Q: The target is a bacterial VapC family toxin from a type II toxin-antitoxin system.

Target sequence: MFLLDTNICIFLIKKKNQILIDKINKNYNKGIFISTLTLAELEFGIQNSEQKEKNRISLIEFLTIFDVLPFEERDTQAFGIIKADLRKSGNLISSIDALLAAQAISRNLIFITNNTKEFKRVKNLIFEDWSQ

Starting nanobody, numbered sequentially along its chain: EVQLLESGGGLVQPGGSLRLSCAASGFTFYNRALSWVRQAPGKGPEWVSAIRGGDGIADYADSVKGRFTISRDNSKNTLYLQMNSLRAEDTAVYYCAKGSGGFGNPFEYRGQGTLVTVSS

Co-folded model of the target and the binder:
Amino acid sequence: MFLLDTNICIFLIKKKNQILIDKINKNYNKGIFISTLTLAELEFGIQNSEQKEKNRISLIEFLTIFDVLPFEERDTQAFGIIKADLRKSGNLISSIDALLAAQAISRNLIFITNNTKEFKRVKNLIFEDWSQ
Amino acid sequence: EVQLLESGGGLVQPGGSLRLSCAASGFTFYNRALSWVRQAPGKGPEWVSAIRGGDGIADYADSVKGRFTISRDNSKNTLYLQMNSLRAEDTAVYYCAKGSGGFGNPFEYRGQGTLVTVSS
């Protein structure tokens, strides 16, 4: 089962990468999730846009395709571990990225991202880049 | 294997009410956003409302806000649309819908529809 990062979701909404679309289609029956954290970022994008209604409809269409996975209390310990480890090694990643990685680890999900340089620094994260 | 079955349509006078139902199977219902879409005679499909999974945030087209209420019963895998203060322009075939991983049409899976006619 898989968890998509926010940039991957944006590419899918815009239909911007055929390799990614093909990978989604091949793996769709294995379970693919979107985090509520990603939803929060997409909701910000709608409010910050000049085409709110169009972008609302695009998000609605997208949400009918994938299951949504809430960030919950059980994910919080993994976040603490990730954040502390990254601070020790002097490697910074955004708090949203650390929260997404925590959810993937605590739920035993493969994290799908095109930002492998950042996420390779996260111990115990299993990730794949479906954009290439 | 995905099945969506709409019911509850009929003939109603302007100002009247109807409640539509959609029985769903073949997918994990409670985690998935679902939509109502309508198609008036001679027109293209129009998105009406959507509800998110779980306890569900609802979204509505401007044309139906304040008159229609979408809801879901996750224990019965059933989606509802309560339509109040109906108008002649609400006459359409109503479908419940979901998307697929194919990305060709985000409302690709829909049922046969249920006809709502609003007329004197």

The structures and binding effects here are all computed, so they are plausible estimates rather than measurements.

What happens when the binder takes N31G in CDR1 and R52N in CDR2?

A: Computed binding goes down sharply, and the starting design remains the baseline. There, binder Asn31 rests against target Asp67 and forms a backbone hydrogen bond with Val68, while binder Arg52 makes a salt bridge with target Glu43 and lies against Leu63. The mutant cannot be placed reliably on the target. Losing the salt bridge may matter, but the two changes cannot be separated.

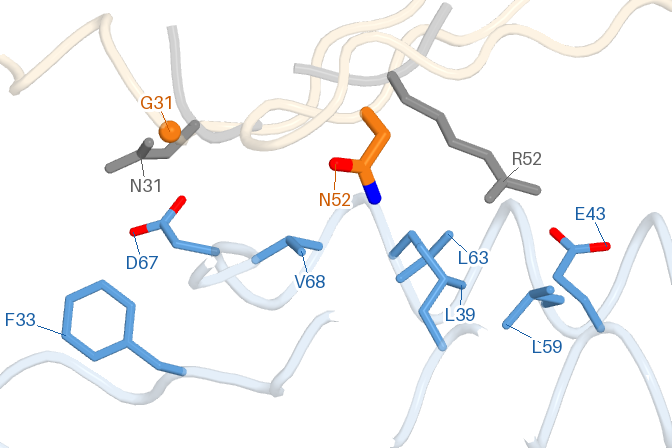
N31G and R52N near target Glu43, Leu63, Asp67 and Val68, with old side chains gray, new ones orange and target residues blue. These views use one predicted model apiece and draw its polar contacts as dashes; some don't hold up in repeat predictions, and the text doesn't count them.

Q: What about G102K, in CDR3?

A: The predicted effect is neutral, so the baseline stays. Binder Gly102 only grazes target Asn25, whereas the lysine reaches Tyr28. That gain may be offset by lost hydrogen bonds, from binder Arg32 to target Tyr28 and from binder Gly99 to target Thr64.

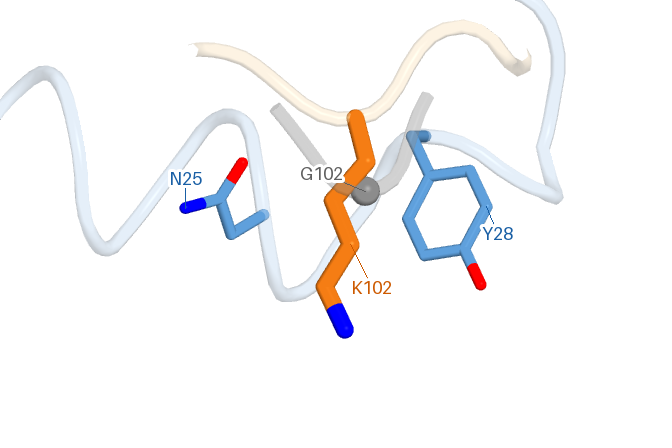
G102K beside target Asn25 and Tyr28, with the old binder overlaid on the new pose.

Q: How do S100L and G101F do together in that loop?

A: Computed binding holds about level, and neither is kept. Both positions originally skim the target. Now Leu100 meets target Tyr28, and Phe101 meets target Leu12, Ile21 and Ile65. However, binder Phe103 loses target Leu12 and Phe66, suggesting that the loop just trades one hydrophobic contact for another.

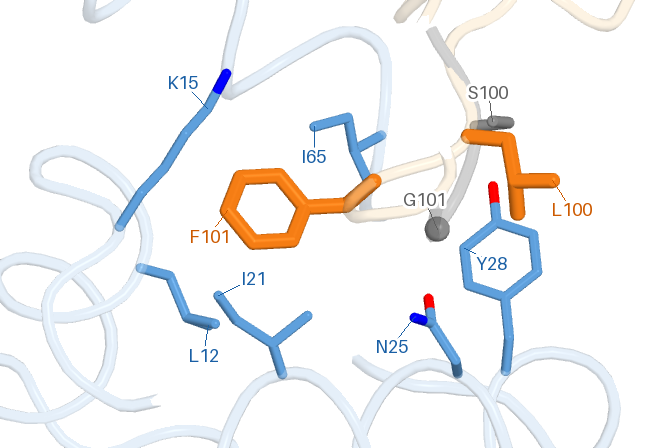
S100L and G101F near target Leu12, Ile21, Tyr28 and Ile65.

Q: And G102E?

A: It makes no real difference to predicted binding and is set aside. Like the glycine, the glutamate merely brushes target Asn25. With lysine also neutral, charge seems to matter little at this position.

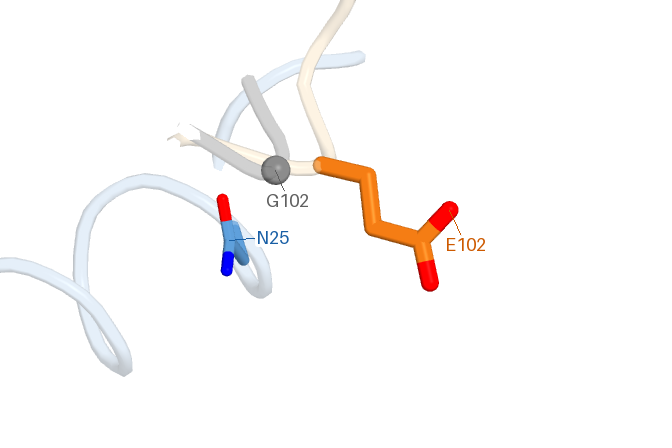
G102E beside target Asn25.

Q: What does F103Y do in CDR3?

A: Computed binding is essentially unchanged, so Phe103 stays. Its ring sits among target Leu12, Ile24, Phe62, Ile65 and Phe66. Tyrosine occupies much the same hydrophobic patch, exchanging Ile24 for Ile21, so the added hydroxyl appears tolerated without being useful.

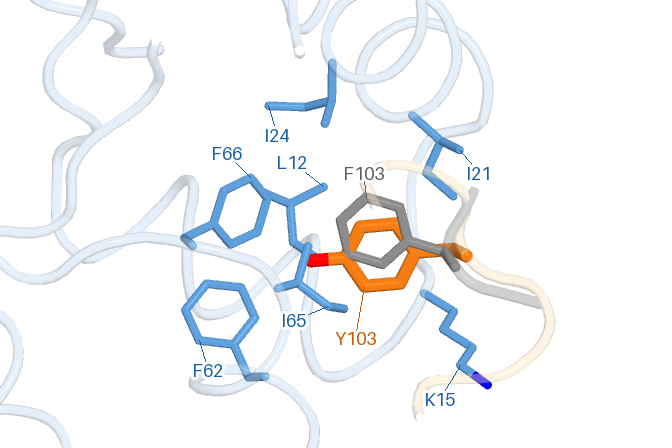
F103Y among target Leu12, Ile21, Ile24, Phe62, Ile65 and Phe66.

Q: What about G53S in CDR2 with P106G in CDR3?

A: The predicted effect is positive, and this mutant becomes the baseline. Ser53 lightly touches target Val68, where glycine had no stable contact. Gly106 gives up the proline's contact with target Glu61 but keeps the backbone hydrogen bond to Thr64, and binder Phe103 gains target Ile21. A more flexible loop may settle better, though neither change can be credited alone.

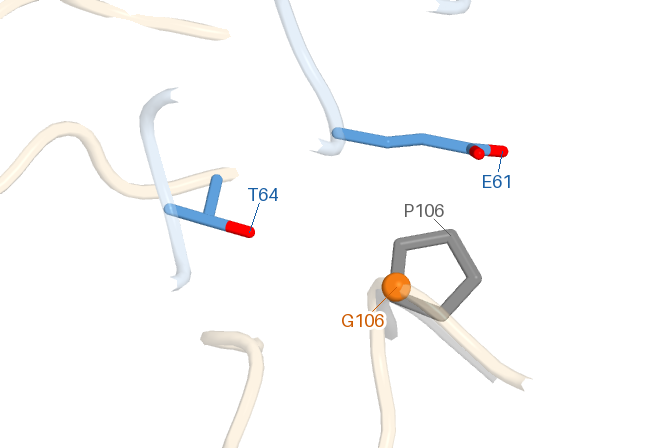
P106G beside target Glu61 and Thr64.

Q: On that baseline, how do N31T and R52N fare?

A: Computed binding falls steeply, and both are dropped. No dependable pose emerges to replace the one in which Asn31 holds target Asp67 and Val68, and Arg52 pairs with target Glu43. Both mutants containing R52N behave this way, which casts suspicion on it, but both also alter position 31.

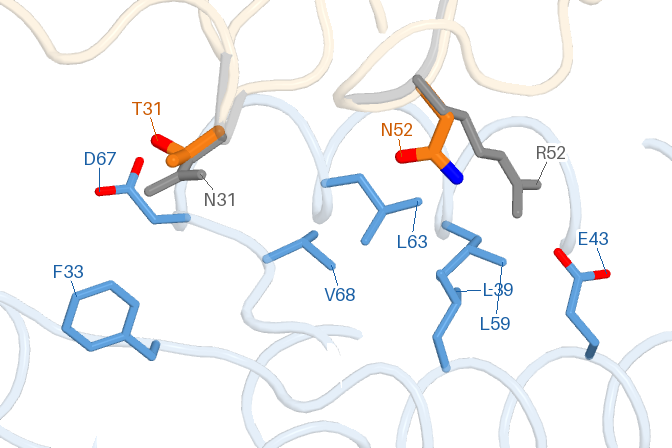
N31T and R52N overlaid on the earlier design's pose, near target Glu43, Leu63, Asp67 and Val68.

Q: And N31D by itself?

A: The predicted effect is strongly negative, so Asn31 stays. Aspartate keeps the contact with target Asp67 and the backbone hydrogen bond to Val68, but brings a negative charge next to that of Asp67. Since the shape hardly differs, repulsion is the likely cause.

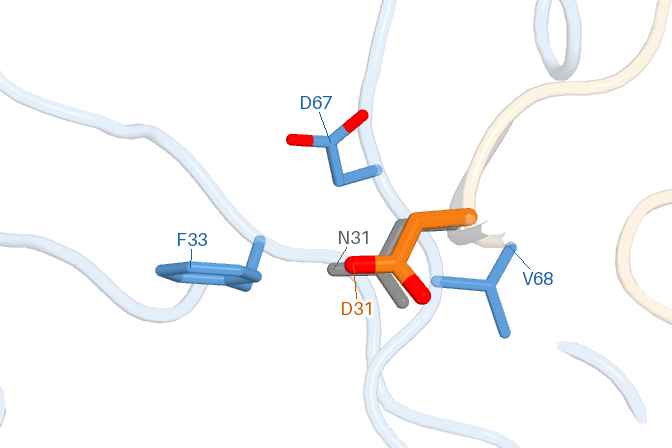
N31D near target Phe33, Asp67 and Val68.

Q: What comes of E108D, in CDR3?

A: Computed binding goes up, and the change joins the baseline. Neither side chain has a lasting contact with the target. Elsewhere, binder Gly104 gains a backbone hydrogen bond to target Lys15, and binder Phe107 settles against target Ile60. The shorter side chain may act indirectly, by adjusting how the loop sits.

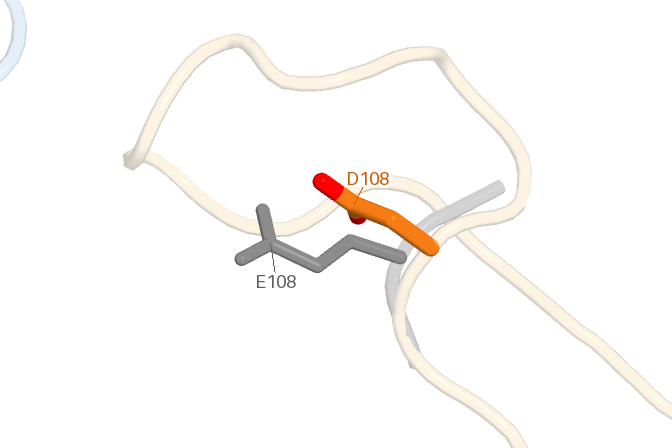
E108D, with no target residue near enough to show.

Q: What about G101T?

A: The predicted effect is negative, and the baseline stands. Glycine skims target Asn25 and Tyr28. Threonine presses against Tyr28, but the hydrogen bond from binder Gly104 to target Lys15 disappears. Its branching close to the backbone may constrain the loop unfavorably.

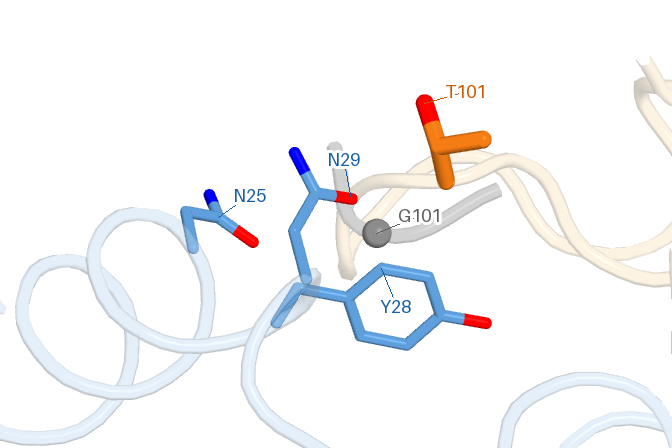
G101T near target Asn25, Tyr28 and Asn29.

Q: And G101L?

A: Computed binding rises, making this the new baseline. Leucine itself only brushes target Asn25 and Ile65, but contacts move elsewhere. Binder Ala50, Lys98 and Phe107 gain target Ile60, Thr64 and Ile57, respectively. Meanwhile binder Arg32 lets go of target Thr64, and framework Trp47 leaves target Ile60. The benefit seems to come from a different seating along this target helix.

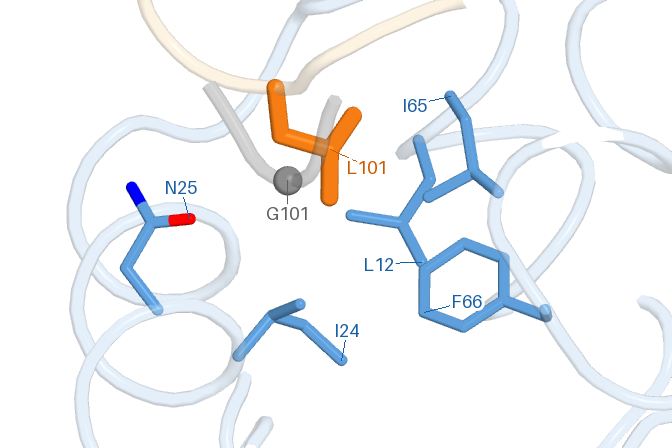
G101L near target Leu12, Asn25 and Ile65, with the old binder overlaid on the new pose.

Q: How does D59V in CDR2 do alongside G102W?

A: There is a large negative effect on predicted binding, and neither is kept. Val59 retains the aspartate's contact with target Ile60 and adds Ile57. Trp102 reaches target Leu12, Lys15, Phe62 and Ile65, where glycine had no steady partner. But the binder shifts, and its Ala50, Ser53 and Lys98 lose target Ile60, Val68 and Thr64. The new hydrophobic contacts may come at the expense of overall fit, and either change could be responsible.

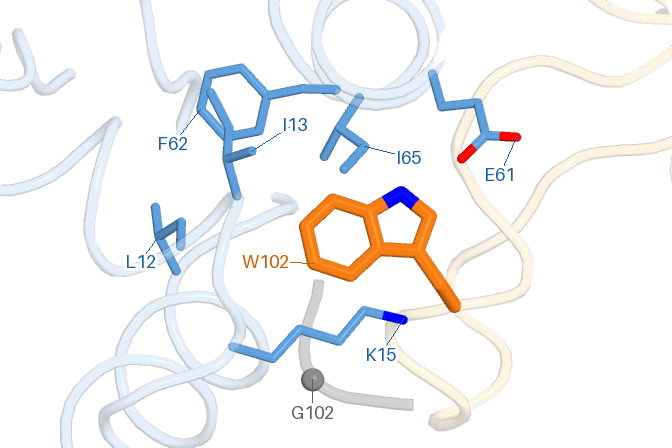
G102W near target Leu12, Lys15, Phe62 and Ile65, with the old binder overlaid on the new pose.

Q: What does F29S do in CDR1?

A: Computed binding goes down, so Phe29 stays. Neither residue steadily touches the target, yet binder Arg32 loses its hydrogen bond to the backbone of target Ile65, and binder Ser53 loses target Val68. The phenylalanine probably supports CDR1 from within.

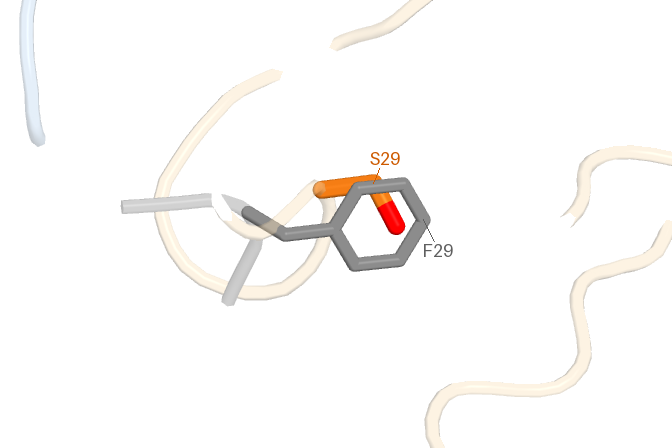
F29S, with no target residue close enough to appear.

Q: What about G104A, in CDR3?

A: The predicted effect is heavily negative, and glycine is retained. In this baseline Gly104 only grazes target Lys15, while alanine makes a backbone hydrogen bond to it. However, binder Ala33 loses its backbone hydrogen bond with target Leu63, and binder Ser53 and Lys98 lose target Val68 and Thr64. The loop may need a backbone shape that glycine adopts more easily.

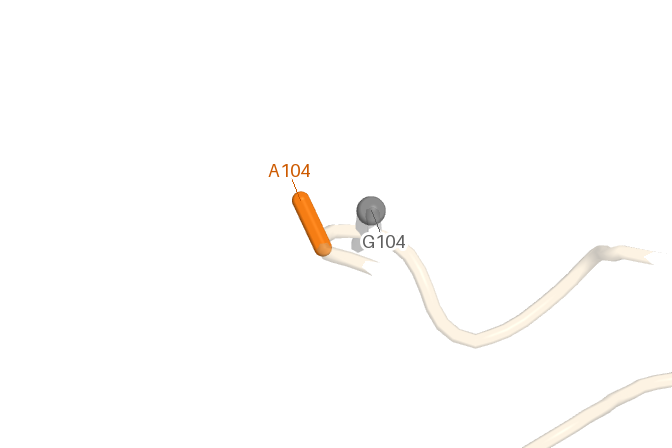
G104A, shown without target residues because none is close enough.

Q: And L101S?

A: Computed binding drops a long way, so leucine stays. Serine lies against target Asn25 and Tyr28, in place of leucine's light touch on Asn25 and Ile65. Binder Lys98 loses target Thr64, and binder Phe107 loses target Ile57, both contacts that arrived with leucine. Taken with threonine, this suggests that small polar side chains seat the loop less well.

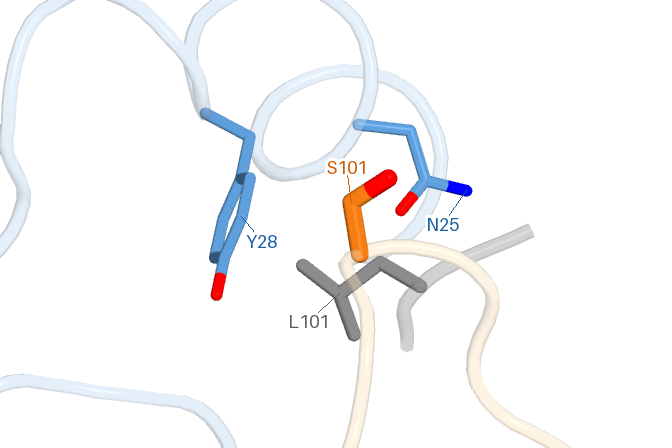
L101S beside target Asn25 and Tyr28, with the old binder overlaid on the new pose.

Q: What happens with A50V in CDR2 and S100P in CDR3?

A: The pair has a strongly negative predicted effect and is discarded. Valine meets target Ile60 as alanine did, and proline leans on target Ile65, which serine only skimmed. The pose moves, breaking the backbone bond between binder Ala33 and target Leu63 and parting binder Trp47 and Lys98 from target Ile57 and Thr64. Extra bulk, a stiffer loop or both could be the cause.

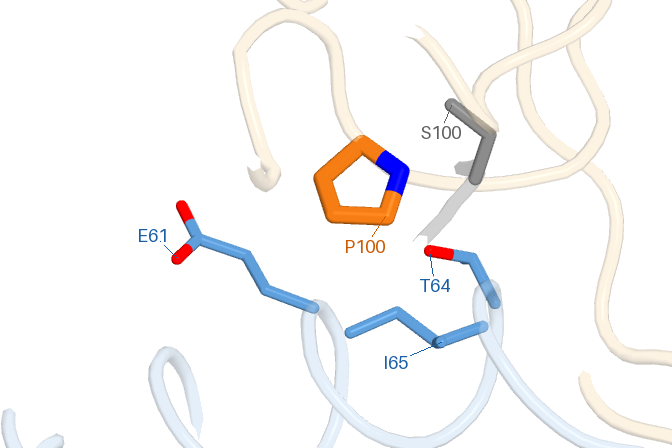
S100P near target Glu61, Thr64 and Ile65, with the old binder overlaid on the new pose.

Q: How does N31H fare?

A: Computed binding goes far down, leaving the baseline as it is. Histidine keeps asparagine's contacts with target Asp67 and Val68, and adds a hydrogen bond to the Val68 backbone. Yet binder Ala33 loses its backbone bond with target Leu63, and binder Trp47 and Ser53 lose target Ile57 and Val68. Accommodating the larger ring may unsettle the wider interface.

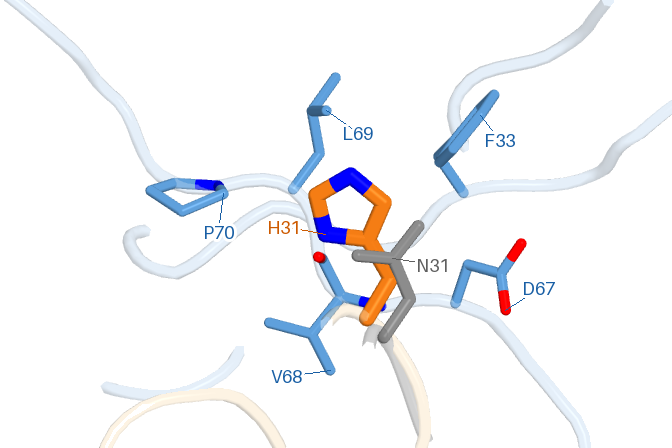
N31H near target Phe33, Asp67, Val68 and Pro70.

Q: Which design comes out best overall?

A: The one carrying G53S, G101L, P106G and E108D. Its computed binding is far above that of the start, and its interface is predicted with confidence.

Final sequence: EVQLLESGGGLVQPGGSLRLSCAASGFTFYNRALSWVRQAPGKGPEWVSAIRSGDGIADYADSVKGRFTISRDNSKNTLYLQMNSLRAEDTAVYYCAKGSLGFGNGFDYRGQGTLVTVSS

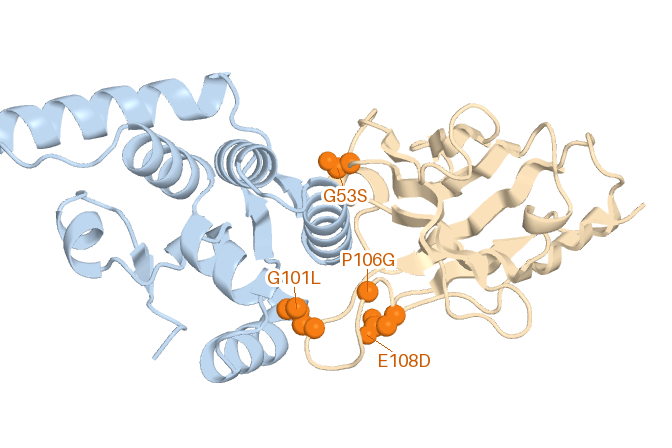
The final complex, with the target pale blue, the binder pale orange and side chains that differ from the start as orange spheres.

Q: What does this target want from a binder?

A: The predictions favor positive partners for its acidic residues: binder Arg32 for target Asp67, and binder Arg52 for target Glu43, although neither arginine is changed alone. They also favor backbone hydrogen bonds from binder Asn31 and Ala33 to target Val68 and Leu63, with asparagine preferred at 31 over an acid or a larger ring.

Along the target helix, Ile57 and Ile60 take nonpolar cover from binder Trp47, Ala50 and Phe107, with binder Asp59 also against Ile60. Binder Lys98 and Gly99 hold target Thr64, and the backbone of binder Gly106 bonds to target Glu61.

In CDR3, the predictions favor leucine at 101, glycine at 104 and aspartate at 108, apparently for how they position the loop, plus Gly106 together with Ser53 in CDR2. Charge at binder position 102 offers no evident gain. They disfavor small polar residues at 101, serine in place of Phe29, and changes that win a local contact while displacing the rest of the binder.